The target is the carrier domain of the nonribosomal peptide synthetase easA from Emericella nidulans.

Target sequence: ALSTETERRLARVWVAALNTSKEFGANAHFFRVGGDSVTAMRLVALARTAQPPILLSVSDVFKHPVLSDMANTIANSE

Starting minibinder: NERVVLSRAQMERALEELRREARRRLKERRGLSDERIDRILDRVRRIFRSNFPLGFDADELRDAYYAIVDHPVRREEQ

Modelled complex:
């Protein structure tokens, strides 16, 4: 289950970047659910267009591929 | 907070500069043959060219470039 607004917002961007109808829980791993280098770039680009923007780097996605960990990276950089 | 999104021409120039930097880095740190290095960098170039436009500025392009060079697409390079 998703427990923070950052996690819920990030999950929606994952859905868009991966072009899927899946629901992602906090323990979902970006690369195990179908992500790759191309979709990681799309995730970062799409996240930037959110309101307010979600600021991620592609290296953040590789370093923190689990949704809750990735969300923590976002929250700590704000 | 202004981002200057790269045109295709600007991206292509940046990719050529990044390729030269990445070649030196891979040669120094990994001990890879020139042929292996070229295969890696040719693949990375195809990824960026096939996915333009991504809406990246120069810093974002550089981050994505080295993230992909350092962390090849999951399972494709094993």
């Amino acid at each position: 289950a998703l427990s923070t607004e950052t996690e819920r917002r990030l999950a929606r961007v994952w859905v868009a970047a991966l072009n899927t109808s899946k629901e992602f829980g906090a323990n979902a791993h970006f690369f195990r659910v179908g992500g790759d280098s191309v979709t990681a770039m799309r995730l970062v680009a799409l996240a930037r267009t959110a309101q307010p923007p979600i600021l991620l780097s592609v290296s953040d996605v590789f370093k923190h591929p689990v949704l809750s960990d990735m969300a923590n990276t976002i929250a700590n950089s704000e | 907070n202004e981002r200057v999104v790269l045109s295709r021409a600007q991206m292509e120039r940046a990719l050529e500069e990044l390729r030269r930097e990445a070649r030196r880095r891979l040669k120094e740190r990994r001990g890879l043959s020139d042929e292996r290095i070229d295969r890696i960098l040719d693949r990375v170039r195809r990824i960026f060219r096939s996915n333009f436009p991504l809406g990246f500025d120069a810093d974002e392009l550089r981050d994505a470039y080295y993230a992909i060079v350092d962390h090849p697409v999951r399972r494709e390079e094993q």

All structures and changes in binding described here come from a computational model, and none has been measured.

## Step 1: P72H

Problem: The binder's P72, in helix 3, has no lasting contact with the target. Is it correct to say that P72H outperforms the starting design in predicted binding?

Solution: Yes, it is predicted to do better and becomes the running best. H72 hydrogen-bonds to target S37, which a proline side chain cannot do. Binder I47 and P53 also gain contacts with target S37 and M41, respectively, and binder N51 bonds to the backbone of target V38, while binder L54 leaves M41. The benefit may come from the new bond or this wider settling.

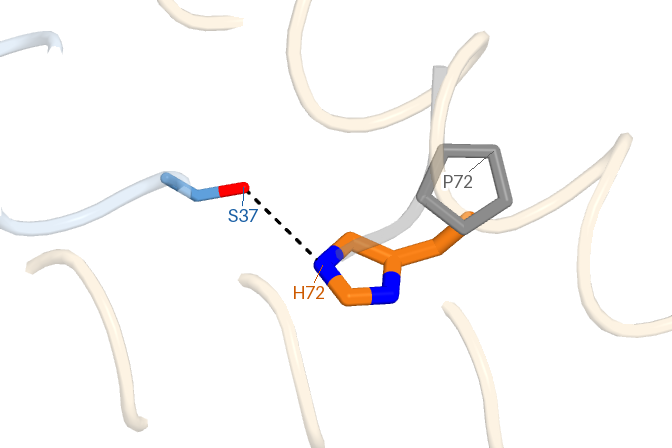
P72H beside target S37, with the old side chain in gray, the new one in orange and the target in blue. In every panel, a dashed line is a polar contact in that particular model; a bond that most other predictions lack is treated as absent in the text.

## Step 2: S50T

Problem: Binder S50, in helix 2, just grazes target V38. Is the S50T variant expected to bind more tightly or more loosely than the running best?

Solution: Neither; it is predicted to bind about as well and is not kept. T50 makes no consistent contact, and binder I47 loses touch with target V38. The extra methyl group appears to add little in this setting.

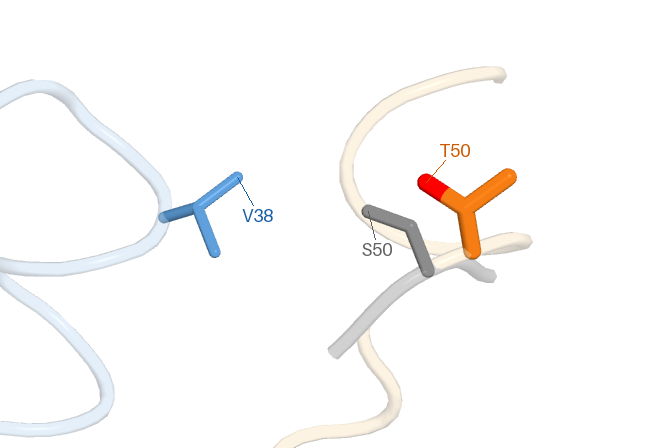
S50T beside target V38.

## Step 3: F56Q

Problem: Binder F56, in the loop between helices 2 and 3, rests against target V44 and V58. Could you say whether F56Q is a favourable change?

Solution: No, it is predicted to be unfavourable, so F56 stays. Q56 finds no stable partner, and binder P53 comes away from target M41. A polar amide is probably a poor replacement for an aromatic ring on this hydrophobic patch.

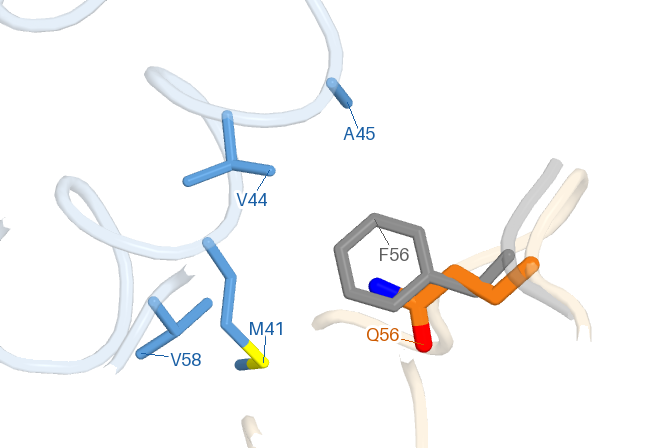
F56Q with target M41, V44, A45 and V58.

## Step 4: F48K and A67L

Problem: Binder F48, in helix 2, lies against target M41, while binder A67, in helix 3, meets target V58, S59 and F62. Could F48K with A67L boost affinity?

Solution: No, predicted binding falls sharply, and both are dropped. The model cannot place this binder reliably, so there are no new contacts to read. Lysine may bring a charge onto a nonpolar surface, and leucine may crowd a tight spot, but their effects cannot be separated.

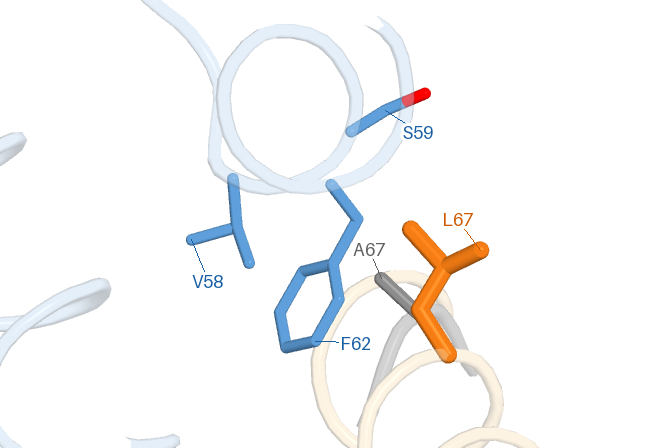
A67L with target V58, S59 and F62.

## Step 5: R3H and I47V

Problem: Binder R3, in a loop near the N-terminus, leans on target R48 despite their shared positive charge. Binder I47, in helix 2, touches target S37 and V38. Would ordering R3H with I47V give you a better binder?

Solution: No, the prediction is a worse binder, and neither is kept. H3 loses the contact with target R48. V47 retains both partners, and binder S50 now rests on target V38. The lost arginine contact is a plausible cause, though the smaller valine could contribute.

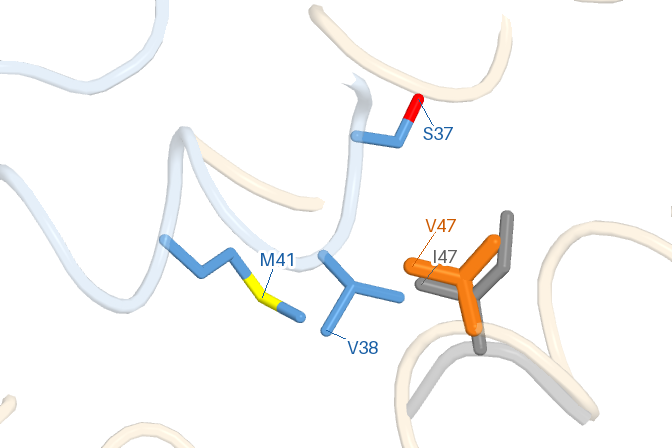
I47V with target S37, V38 and M41.

## Step 6: I68N

Problem: Binder I68, in helix 3, sits against target S37, M41 and F62. Is it correct to say that I68N outperforms the running best?

Solution: No, it is predicted to underperform and is set aside. N68 hydrogen-bonds to target S37 and still touches F62, but gives up M41. Binder P53 also leaves M41, and binder N51 loses its bond to target V38. The new hydrogen bond apparently fails to repay the lost hydrophobic packing.

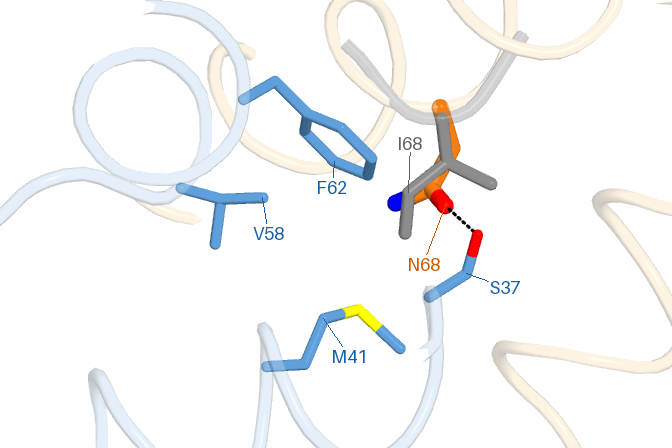
I68N with target S37, M41, V58 and F62.

## Step 7: I68D

Problem: The running best still has I68 against target S37, M41 and F62. Would you expect I68D to bind more tightly or more loosely?

Solution: Far more loosely, according to the model, so I68 remains. No dependable bound arrangement emerges. As with asparagine, a nonpolar side chain is lost, and burying a full negative charge probably adds a further cost.

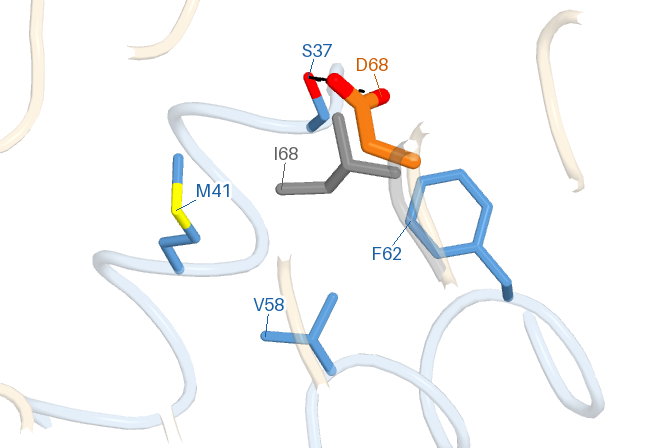
I68D with target S37, M41, V58 and F62.

## Step 8: N51A

Problem: Binder N51, in helix 2, touches target V38 and hydrogen-bonds to its backbone. Is N51A a favourable change for binding?

Solution: Yes, it is computed to be favourable and joins P72H in the running best. A51 only brushes target V38, M41 and R42, but binder L54 and F56 now settle onto M41 as binder P53 leaves it. Alanine suits a helix, and its small size may let the neighbouring loop fit better, outweighing the lost hydrogen bond.

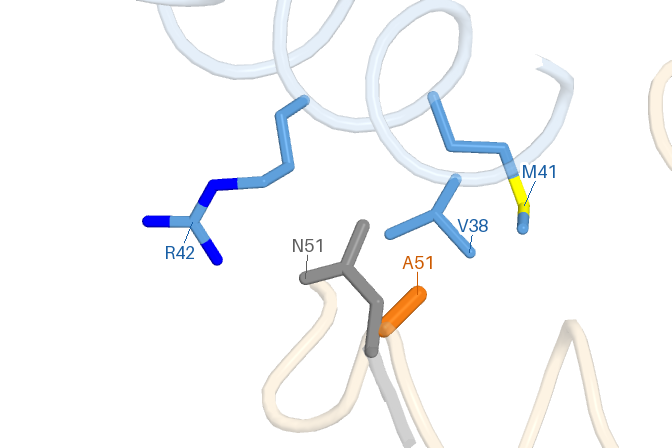
N51A with target V38, M41 and R42.

## Step 9: L54Y and D63N

Problem: Binder L54, in the loop, touches target M41. Binder D63, in helix 3, hydrogen-bonds to the backbone of target V58 and S59 and to the S59 side chain. Could L54Y with D63N strengthen binding?

Solution: No, the pair reduces predicted binding and is discarded. Y54 leaves M41 and merely skims target R48, while N63 keeps only the backbone bonds. Binder A51 gains contact with target V38, but binder I47 loses it, and binder F56 slips off M41. Poorer hydrophobic cover, the loss of aspartate's charge, or both could be responsible.

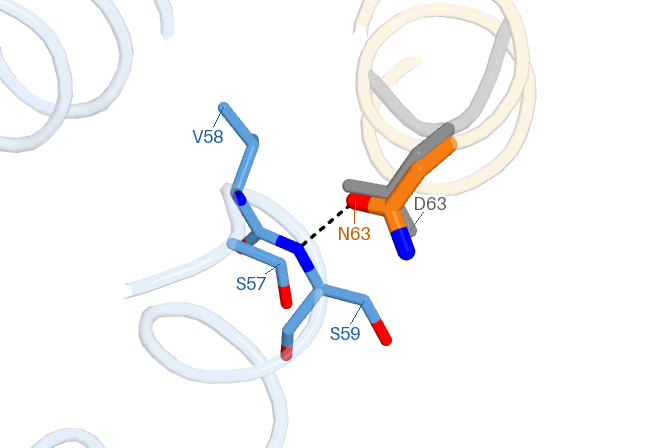
D63N with target S57, V58 and S59.

## Step 10: F48M and S50T

Problem: In the binder's helix 2, F48 rests on target M41 and S50 lightly touches target V38. Would ordering F48M with S50T give you a better binder than you have now?

Solution: Yes, a better binder is predicted, and both enter the running best. M48 keeps the M41 contact and T50 sits against V38. Binder L54 gains target A45, while binder F56 loses target V44. Flexible methionine and threonine's methyl group may improve the nonpolar fit. S50T alone is neutral in step 2, but that design still has N51, so neither substitution can claim the credit.

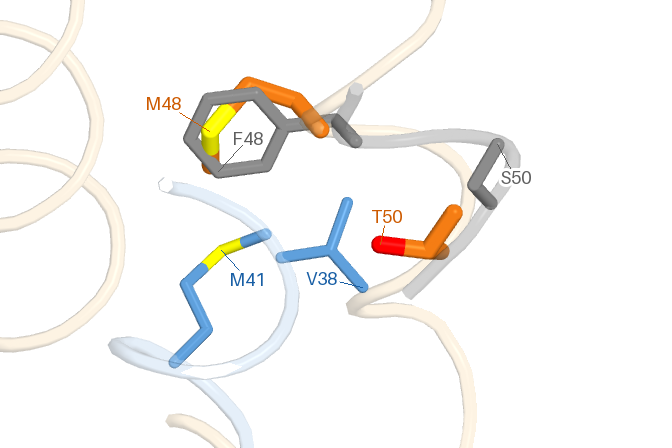
S50T and F48M with target V38 and M41.

## Step 11: A67Y

Problem: Binder A67 nestles against target V58, S59 and F62. Is it fair to say that A67Y outperforms the running best?

Solution: No, it underperforms in the model, so A67 stays. Y67 retains target S59 and F62 and reaches target K63, but loses V58. The ring is probably too large for the space that alanine's methyl group fills.

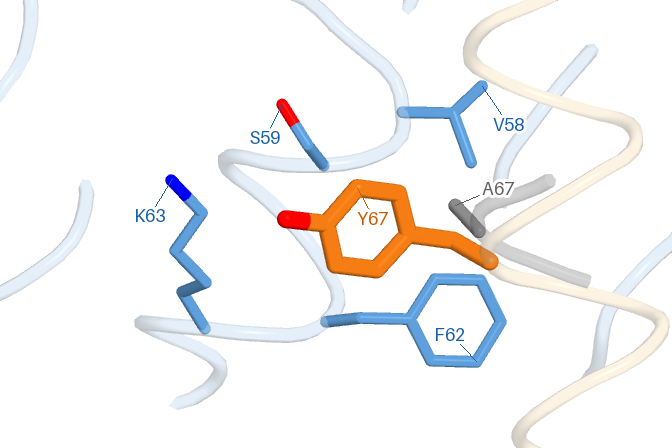
A67Y with target V58, S59, F62 and K63.

## Step 12: E60D and D63P

Problem: In the binder's helix 3, E60 forms a salt bridge with target R48, and D63 hydrogen-bonds to target V58 and S59. Should E60D with D63P make predicted binding tighter or looser?

Solution: Much looser is the prediction, and neither is kept. D60 preserves the salt bridge, but P63 makes no lasting contact. Binder R3, A64 and A67 also lose their packing against target R48, M41 and F62, respectively. Proline lacks aspartate's hydrogen-bonding side chain and may distort the helix, making it the likelier cause, though it is not tested alone.

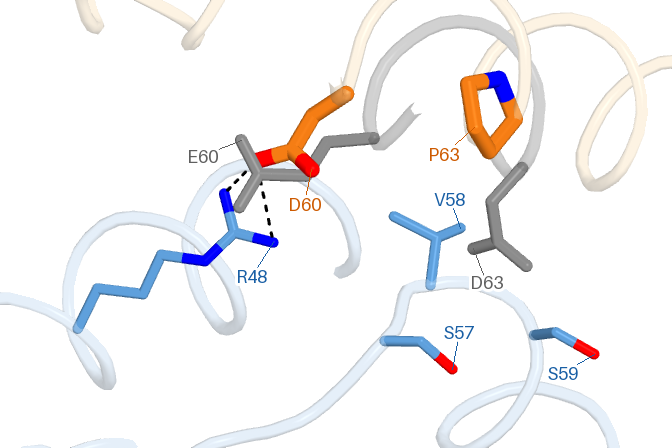
D63P and E60D with target R48, S57, V58 and S59.

## Step 13: I47K and A67G

Problem: Binder I47 touches target S37 and V38, and binder A67 touches target V58, S59 and F62. Could you say whether I47K with A67G is favourable?

Solution: No, the pair is predicted to be unfavourable and is dropped. K47 keeps both partners, whereas G67 has only a glancing contact with F62. Glycine removes a methyl group and tends to loosen helices, which may explain the result, although lysine's charge could also matter.

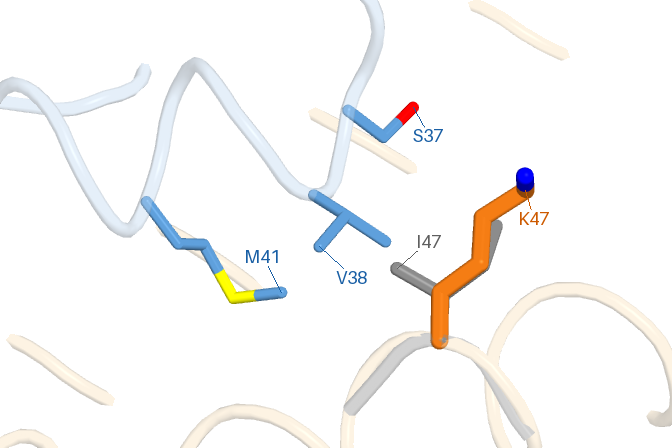
I47K with target S37, V38 and M41.

## Step 14: L54H

Problem: Binder L54 now lies across target M41 and A45, and its backbone hydrogen-bonds to target R48. Could L54H boost affinity?

Solution: No, it greatly reduces predicted binding, so L54 remains. H54 holds none of those contacts. Binder F56 and A64 both leave target M41, although binder A51, P53 and F56 pick up target V38, M41 and V58, respectively. The more polar ring seems to unsettle the hydrophobic cluster around M41.

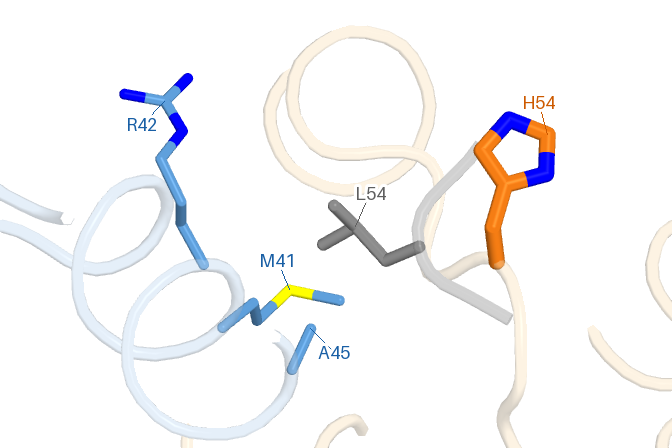
L54H with target M41, R42 and A45.

## Step 15: F56Y

Problem: Binder F56 now rests on target M41. Would ordering F56Y give you a better binder?

Solution: No, the model predicts an equivalent binder, and F56 stays. Y56 keeps the packing and adds a hydrogen bond to the backbone of target M41. Taken with F56Q, this suggests that the ring matters most, and that the new bond roughly offsets the cost of taking a hydroxyl out of water.

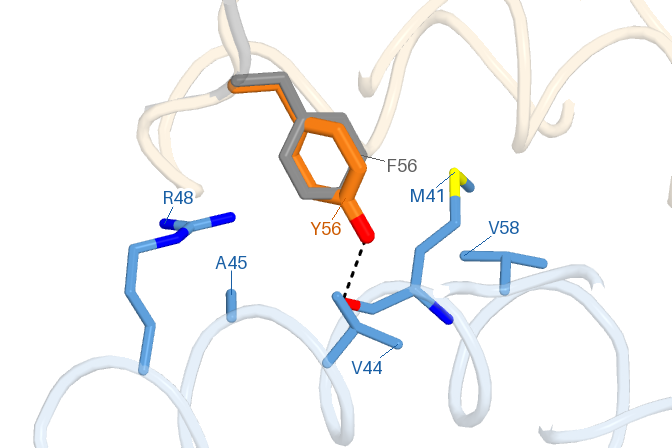
F56Y with target M41, V44, A45, R48 and V58.

## Step 16: R3L and G55K

Problem: Binder R3 lies against target R48, and binder G55, in the loop, hydrogen-bonds to that same arginine through its backbone. Is it correct to say that R3L with G55K outperforms the running best?

Solution: No, it is predicted to do far worse and is discarded. L3 loses contact with the target, while K55 keeps the backbone bond. The lost packing may be costly, but lysine could also strain the loop or add unwelcome positive charge near target R48.

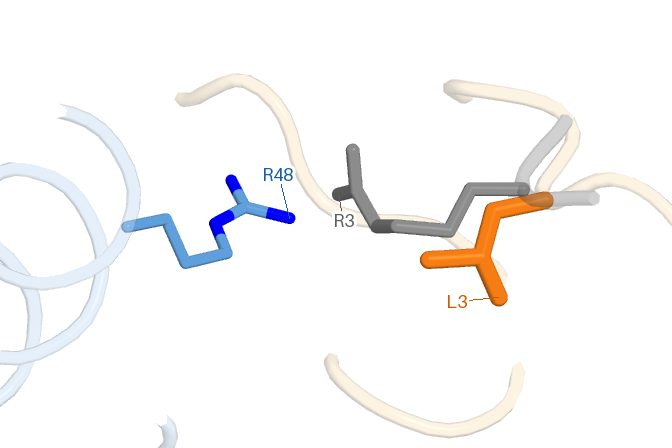
R3L with target R48.

## Step 17: R3Y

Problem: Binder R3 still sits against the like-charged target R48. Is R3Y alone expected to bind more tightly or more loosely?

Solution: Far more loosely in the prediction, so R3 stays. Y3 has no steady partner, though binder F56 regains target V44. Arginines can stack their flat ends despite their charges, and binder E60 may soften the repulsion. Such an interaction would fit all three replacements of R3, although one lost contact does not clearly explain so large a drop.

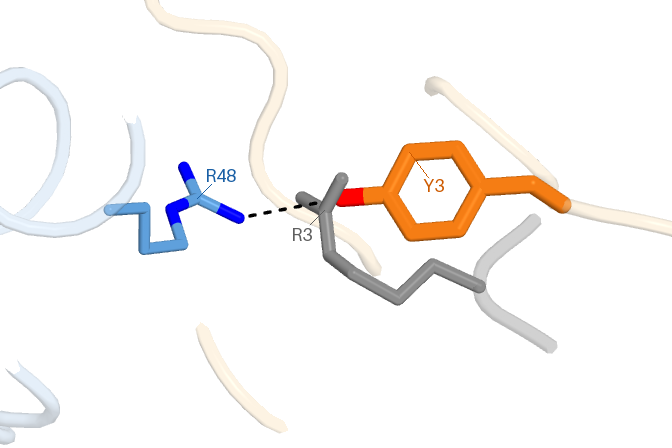
R3Y with target R48, the old binder laid onto the new pose.

## Step 18: R74A

Problem: Binder R74, in helix 3, has no consistent contact with the target. Is R74A a favourable change?

Solution: It is predicted to be neutral, neither favourable nor harmful, and is not kept. A74 makes no stable contact either, so the position probably contributes little to the interface.

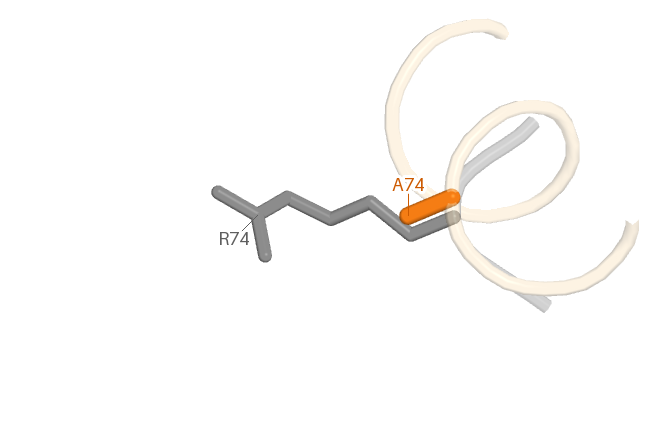
R74A, with no target residue near enough to be drawn.

## What this target wants

The overall best design carries F48M, S50T, N51A and P72H. It is predicted to bind far better than the start, and its interface is modelled with confidence.

Final sequence: NERVVLSRAQMERALEELRREARRRLKERRGLSDERIDRILDRVRRIMRTAFPLGFDADELRDAYYAIVDHHVRREEQ

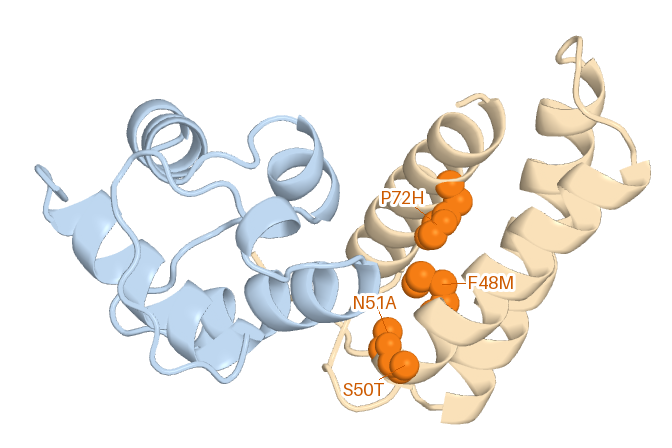
The whole final complex, with the target in pale blue, the binder in pale orange and the side chains that differ from the start as orange spheres.

The predictions favour a hydrophobic cluster around target M41, built from binder M48, A51, L54, F56, A64 and I68. Position 54 does best with leucine, 68 with isoleucine, and 56 with an aromatic ring, either phenylalanine or tyrosine. Alanine is preferred to asparagine at 51. Alongside, binder I47 and T50 cover target V38, and binder A67 and H71 meet target F62, with alanine apparently the best size among those tried at 67.

Around this core, the predictions favour keeping binder D63 bonded to target V58 and S59, and surrounding target R48 with binder R3, E60 and the backbone of L54 and G55. Histidine is preferred to proline at binder position 72, although its bond to target S37 is absent from the final model.

The substitutions to avoid, by these predictions, put polar or charged side chains in place of the hydrophobic ones at binder positions 54, 56 and 68, add bulk at 67, or remove the arginine at 3. Proline at 63 and glycine at 67 also look risky, though each is seen only in a pair. An added hydrogen bond is not enough in itself, especially when it costs packing on target M41.